Interviewer: The target is a PF20097 family protein from Oscillospiraceae.

Target sequence: MFCPKCNKEMSQGILGGRGYNFFLPKGEKYPKLLSNKILEKKHATLLPPDEYGSWDCAGWPVAFWCHECKMLVADYSHLME

Starting binder: GIIIVEQLVDKKLNIEESQREFLSSAERLIEMLRRERGEDYRIVEFKFMPDNPDPSLNVFEVKLRRTN

Modelled complex:
């Protein structure tokens, strides 16, 4: 997927939500323990809380991140409405 | 279907201009989804979240809902 602002290819990953809300790049192992230091080592991006609460998001939405624009696209189109 | 779009923006930037640019990007994404996937989306919700995820940032968010 291309960034709608800068048109560069976006990084694919997943969303995490066990008391934190974050984007985890594809290829990083989902951490068993969550802290800001662990998430920094995983190259994760912290996000604001979402409406759906603390879902375990591993494998749920397909998420795309543009580092240039700091833009997230979380595609829930393949999940139940 | 649901798609969530967010942008983290430096708090020092003009809020009204940043919001306008973010919404323009969301409209471009809607056009891309229609052109490339044949899926029509519409903005159904907008949120502004200041001081997130930390005090130096503002977040704009839209929820897109599929209509076809």
């Amino acid at each position: 997927m291309f960034c709608p602002k800068c048109n560069k290819e976006m990084s694919q990953g997943i969303l995490g939500g066990r008391g934190y809300n974050f984007f985890l790049p594809k290829g990083e192992k989902y951490p068993k323990l969550l802290s800001n230091k662990i998430l920094e080592k995983k190259h994760a991006t912290l996000l604001p809380p979402d409406e759906y609460g603390s879902w375990d998001c591993a494998g749920w939405p397909v998420a795309f991140w543009c580092h240039e624009c700091k833009m997230l696209v979380a595609d829930y189109s393949h999940l139940m409405e | 279907g649901i798609i969530i779009v967010e942008q983290l923006v430096d708090k020092k930037l003009n809020i009204e201009e940043s919001q306008r640019e973010f919404l323009s990007s969301a409209e471009r994404l809607i056009e891309m989804l229609r052109r490339e996937r044949g899926e029509d989306y519409r903005i159904v919700e907008f949120k502004f979240m200041p001081d997130n995820p930390d005090p130096s940032l503002n977040v704009f968010e839209v929820k897109l809902r599929r209509t076809n």

Designer: All structures and outcomes here come from computational prediction, not measurement.

Interviewer: Which binds more strongly, the starting template or a variant with the replacements I3Q and L29F?

Designer: The template, by a wide predicted margin. In the binder's first strand, I3 rests against target D75, while L29 in the helix nestles among target M1, P4 and V73. Phenylalanine may be too bulky there, but the variant has no reliable placement, so neither replacement can be singled out.

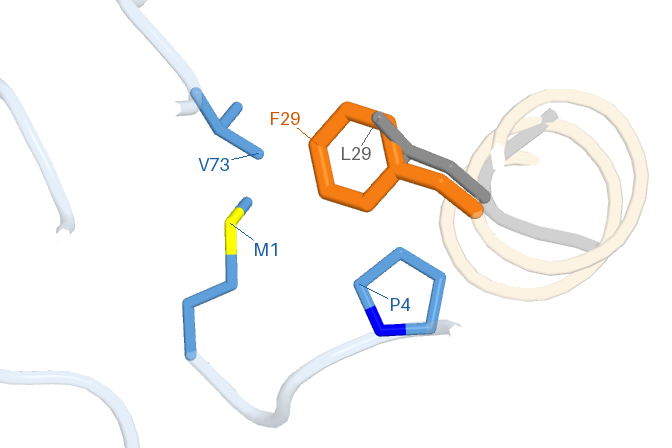
L29F, with the variant laid onto the earlier pose, shows the old side chain in gray, the new in orange and target M1, P4 and V73 in blue. These views use one predicted model apiece and draw its polar contacts as dashes; a bond that most other predictions lack is treated as absent in the text.

Interviewer: Do E6M and M49F weaken or strengthen the grip?

Designer: Neither, the predicted grip is essentially unchanged. First-strand M6 keeps its backbone pairing with target L72 and reaches L47 too. In the second strand, F49 touches target P48 as methionine does. Losses elsewhere, including binder K47's salt bridge to target E51, may offset the added contact.

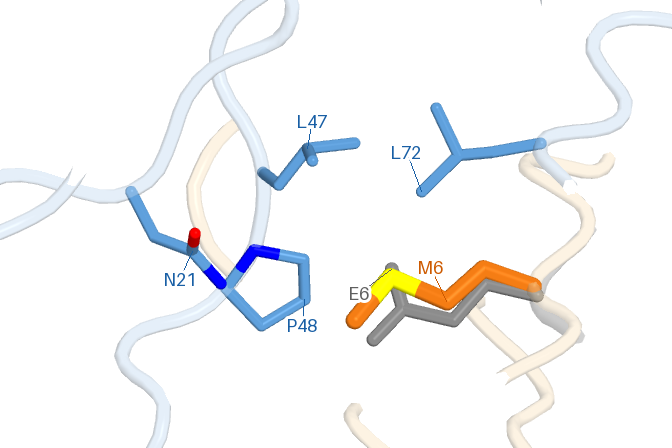
E6M is shown with target N21, L47, P48 and L72.

Interviewer: Is the variant with R37N and E45T a poorer binder?

Designer: No, it is predicted to be equivalent. The helix loses R37's salt bridge to target D75, while the second strand loses E45, which sits uncomfortably near the equally negative target E51. Neither new residue makes a lasting contact. The effects may cancel, or both may be small.

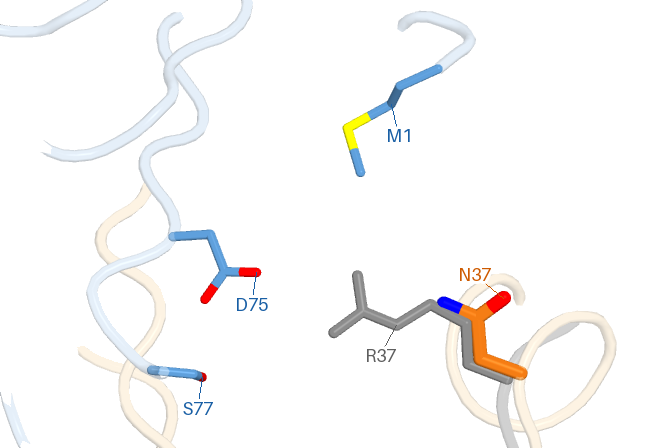
R37N is shown with target M1, D75 and S77.

Interviewer: What would you anticipate from G1M with M32S?

Designer: A steep predicted decline, with no dependable binding arrangement. The binder's terminal G1 hydrogen-bonds through its backbone to target E81, and M32 in the helix covers target F2 and P4. Small, polar serine would plausibly leave that greasy patch exposed, though the new terminal methionine could also contribute.

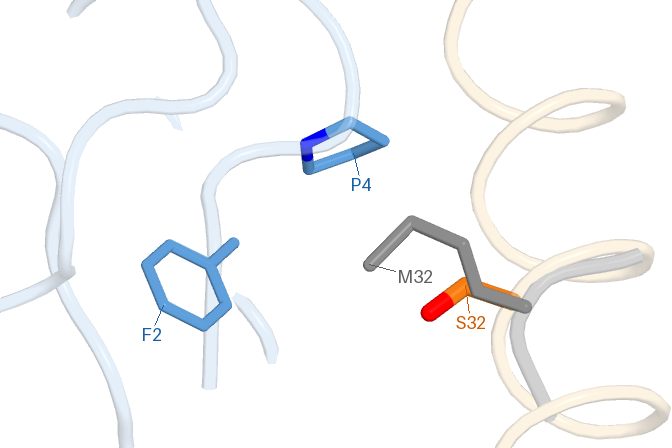
M32S is laid onto the earlier pose beside target F2 and P4.

Interviewer: Is the variant with G1N and M49L predicted to bind better?

Designer: No, it is predicted to be comparable. Binder N1 trades the bond to target E81 for contact with S77, and L49 still meets target P48. Position 49 seems content with several hydrophobic side chains.

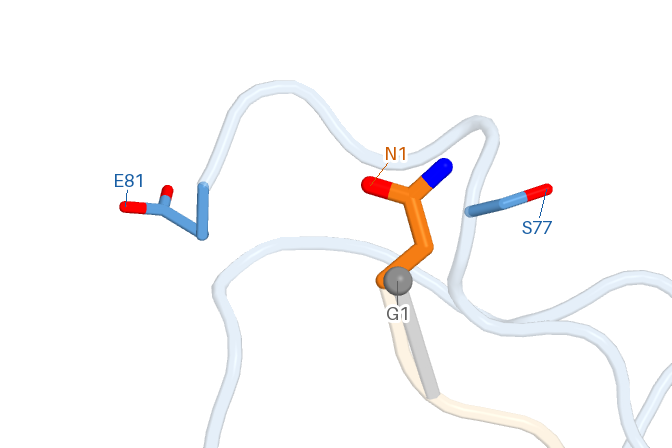
G1N is shown with target S77 and E81.

Interviewer: How does I2W with V5L rank against the template?

Designer: The variant is predicted to bind more strongly and becomes the template. Both residues lie in the first strand. W2 retains the backbone bonds to target Y76 and S77, and its broad ring adds contact with Y76, L79 and E81. L5 touches target M71 just as valine does, so tryptophan is the likelier contributor.

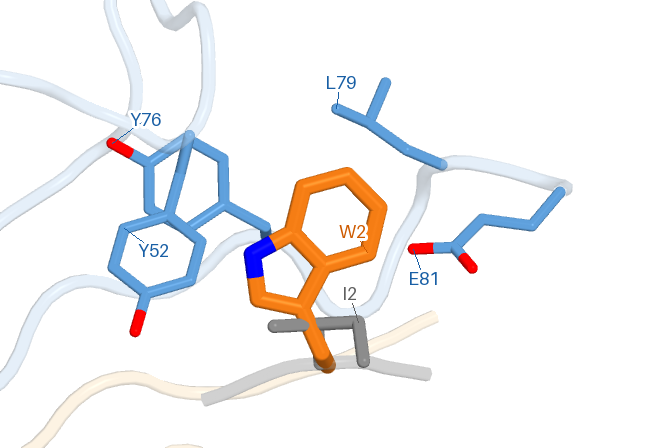
I2W is shown with target Y52, Y76, L79 and E81.

Interviewer: What do E6F and R65M do to the grip?

Designer: They leave it about the same in the prediction. Binder F6 pairs with and leans on target L72, as glutamate does, so the ring gains no new partner. In the third strand, M65 gives up arginine's salt bridge and only grazes target E81, suggesting that bridge is dispensable.

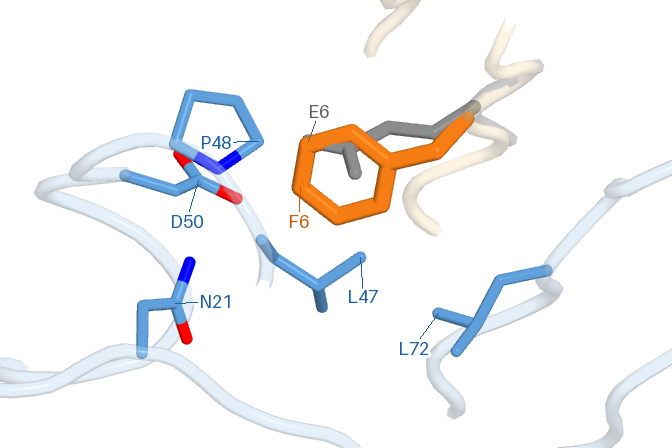
E6F is shown with target N21, L47, P48, D50 and L72.

Interviewer: Do L8Y and R65N make a poorer binder?

Designer: No, an equivalent one by prediction. First-strand Y8 keeps leucine's hold on target K70, adds contact with L47, P48 and W65, and hydrogen-bonds to the L46 backbone. Binder N65 replaces the salt bridge to target E81 with a hydrogen bond. The richer contacts bring no evident benefit.

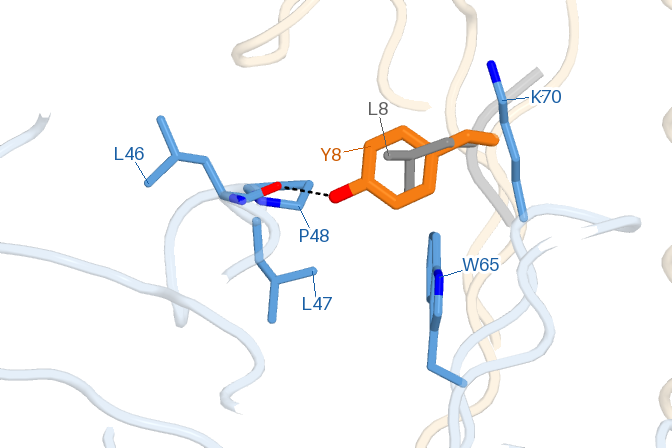
L8Y is shown with target L46, L47, P48, W65 and K70.

Interviewer: What do you expect from S25D and Y41S?

Designer: Essentially no change in predicted binding. In the helix, D25 keeps serine's contact with target M71 and exchanges P4 for a salt bridge with K5. Such bridges often add little, because both charges must shed water. Second-strand Y41 only brushes target S77, so serine there has little contact to lose.

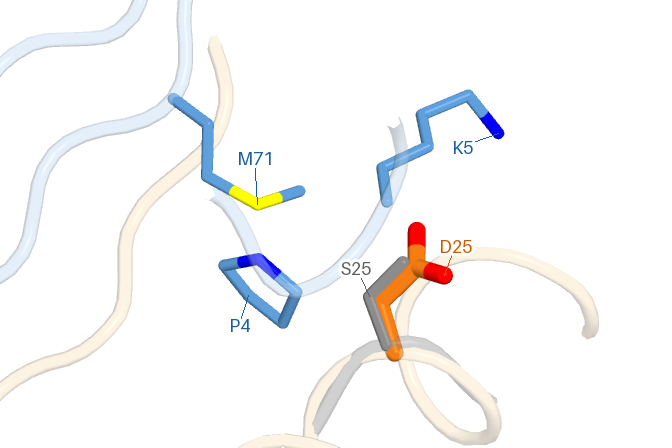
S25D is shown with target P4, K5 and M71.

Interviewer: Is E6Y with L8K the better binder?

Designer: Yes, it is predicted better, and both replacements enter the template. Binder Y6 lies against target L47 and L72 and hydrogen-bonds to D50. K8 stays paired with target K70, adds contact with T45 and W65, and bonds to the L46 backbone. Phenylalanine and methionine at 6 lack that bond to D50, so the hydroxyl may matter, although this step cannot separate it from K8.

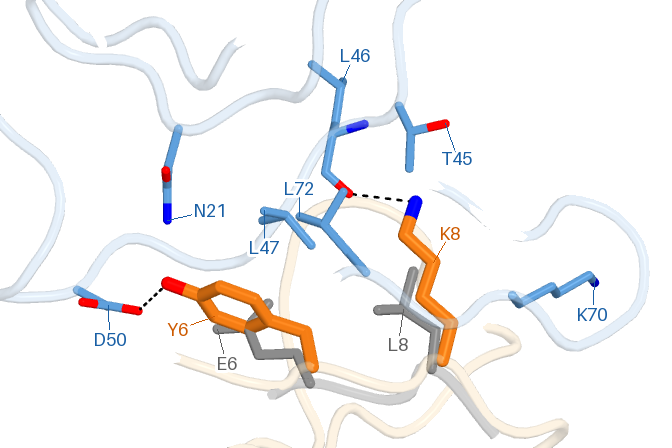
E6Y and L8K are shown with target N21, T45, L46, L47, D50, K70 and L72.

Interviewer: Which binds more strongly, the template or R37K with E45M?

Designer: The template is predicted to be far stronger, and the variant finds no convincing position. Binder R37 bridges to target D75, and E45 now hydrogen-bonds to target Y52. Since asparagine at 37 is tolerated earlier, I suspect methionine, which cannot make a comparable bond to Y52, but that is an inference.

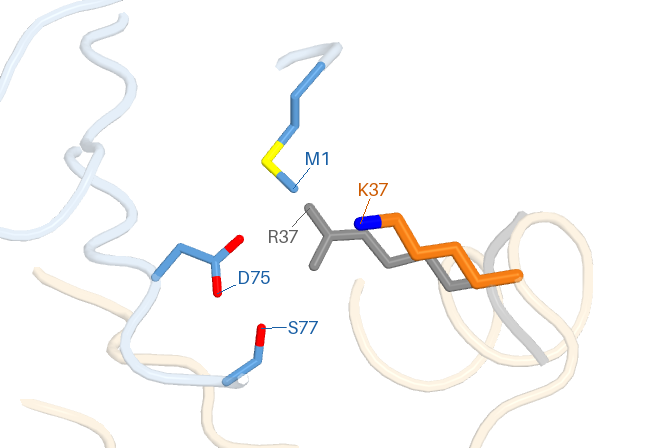
R37K is laid onto the earlier pose beside target M1, D75 and S77.

Interviewer: Do W2F and L5F strengthen or weaken the grip?

Designer: They weaken it greatly in the prediction. Binder F2 keeps target Y76 and E81 but no longer reaches L79. F5 extends beyond target M71 to P4 and V73, where the binder's helix also rests. A smaller ring at 2 or crowding at 5 could be responsible.

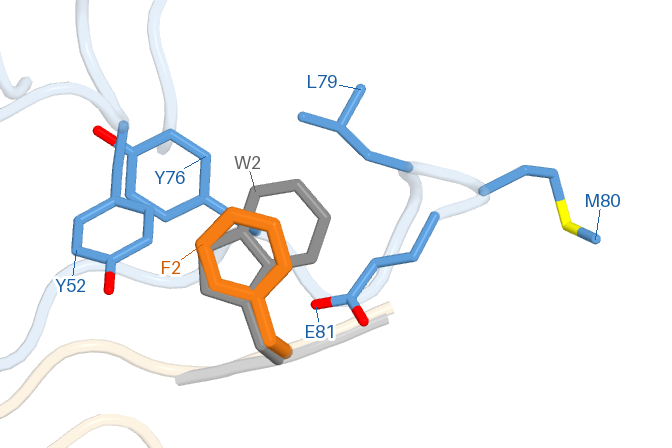
W2F is shown with target Y52, Y76, L79, M80 and E81.

Interviewer: Is R37P with E61A a poorer binder?

Designer: No, it is modelled as equivalent. Proline in the binder's helix forfeits the bridge to target D75, again without an overall cost. Third-strand A61 removes a negative charge near target D50 and touches Y52. The template stays as it is.

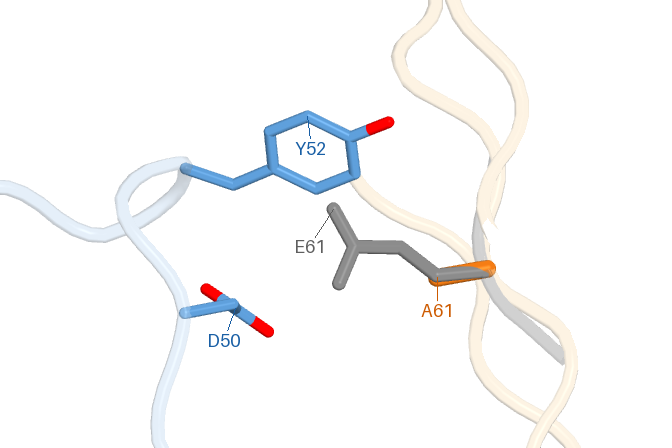
E61A is shown with target D50 and Y52.

Interviewer: What would you anticipate from E45F and L57A?

Designer: A large predicted decline, leaving the binder's placement uncertain. Phenylalanine cannot reproduce binder E45's hydrogen bond to target Y52. Third-strand L57 scarcely meets target K70, though it may support the binder's fold. As with methionine, a hydrophobic residue at 45 accompanies the drop without being isolated as its cause.

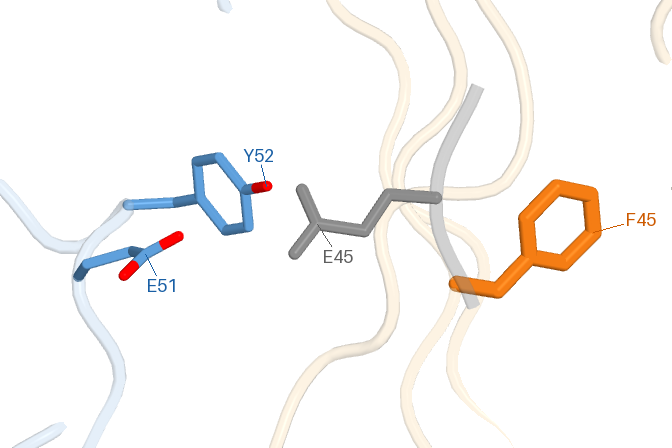
E45F is laid onto the earlier pose beside target E51 and Y52.

Interviewer: Is K8L with S25Y predicted to bind better?

Designer: Yes, predicted better, and it becomes the template. Restored binder L8 loses the bond to target L46 but sits against L47, W65 and K70. Where serine touches only target M71, Y25 spreads across P4, K5 and M71. Its ring plausibly covers their nonpolar surfaces well, even though binder E21 loses its bridge to target K5.

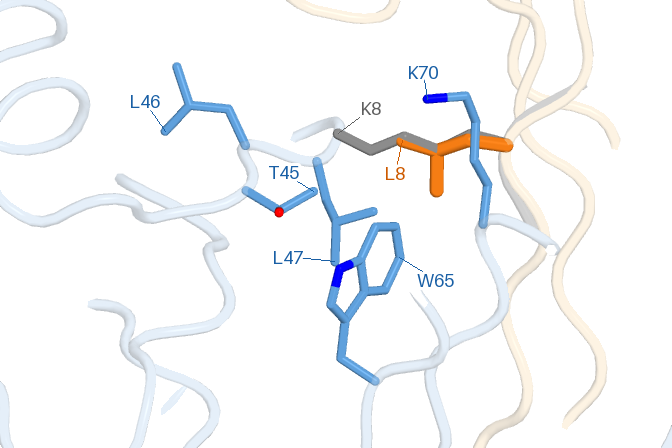
K8L is shown with target T45, L46, L47, W65 and K70.

Interviewer: How does W2I with Y6Q rank against the template?

Designer: The template is predicted to bind much more strongly. Binder I2 keeps target Y76 but loses Y52 and E81. Q6 keeps target L72 but loses L47 and the hydrogen bonds to N21 and D50. Backbone pairing survives at both positions, suggesting that the aromatic side chains, singly or together, add considerably to it.

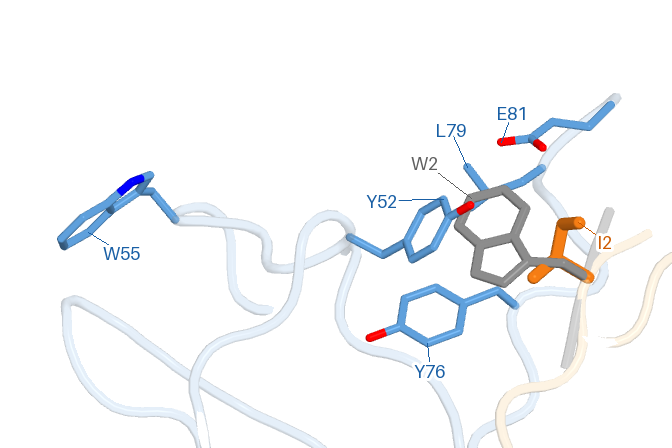
W2I is shown with target Y52, W55, Y76, L79 and E81.

Interviewer: Do L5V and E45Q weaken or strengthen the grip?

Designer: They strengthen the predicted grip, and both are kept. Binder V5 still touches target M71. Q45 preserves the hydrogen bond to target Y52 while removing the negative charge beside E51. That relief is an appealing explanation, though valine may also suit the strand better.

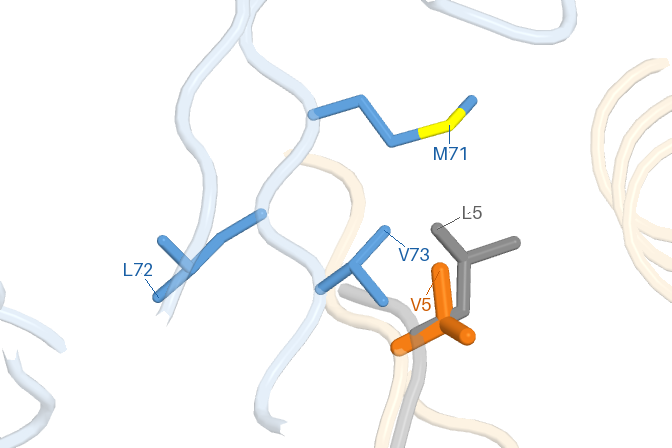
L5V is shown with target M71, L72 and V73.

Interviewer: Which design comes out best overall?

Designer: That last variant, predicted to bind far better than the start, with a confidently modelled interface. Its net replacements are I2W, E6Y, S25Y and E45Q.

Final binder: GWIIVYQLVDKKLNIEESQREFLSYAERLIEMLRRERGEDYRIVQFKFMPDNPDPSLNVFEVKLRRTN

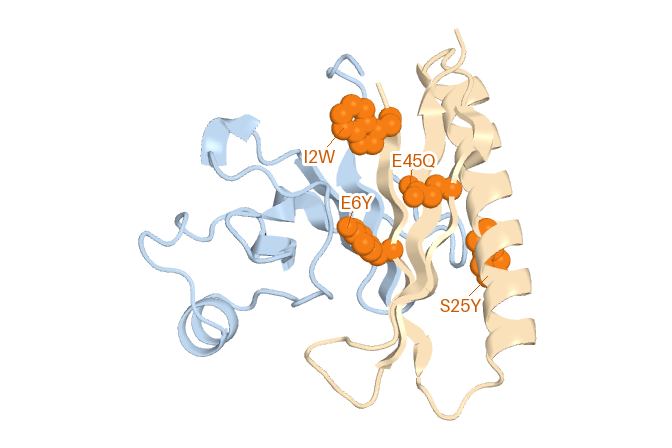
The whole complex shows the target in pale blue, the binder in pale orange and the side chains that differ from the start as orange spheres.

Interviewer: What does this target want from a binder?

Designer: The predictions favor a first strand whose backbone, at binder positions 2, 4, 6 and 8, pairs along the target from K70 to S77. They favor tryptophan at 2 against target Y76 and L79, a modest hydrophobic residue at 5, tyrosine at 6 reaching target N21 and D50, and leucine at 8 beside target W65.

In the binder's helix, they favor tyrosine at 25 with L29 and M32 covering the patch around target P4. At binder 45, they favor a neutral hydrogen-bonding partner for target Y52. Position 49 accepts several hydrophobic residues, and the salt bridges from 37 and 65 look optional.

The replacements to avoid are smaller residues at 2, 6 or 32, phenylalanine at 5 or 29, and hydrophobic residues at 45. Each comes from a paired change, so those warnings remain inferences.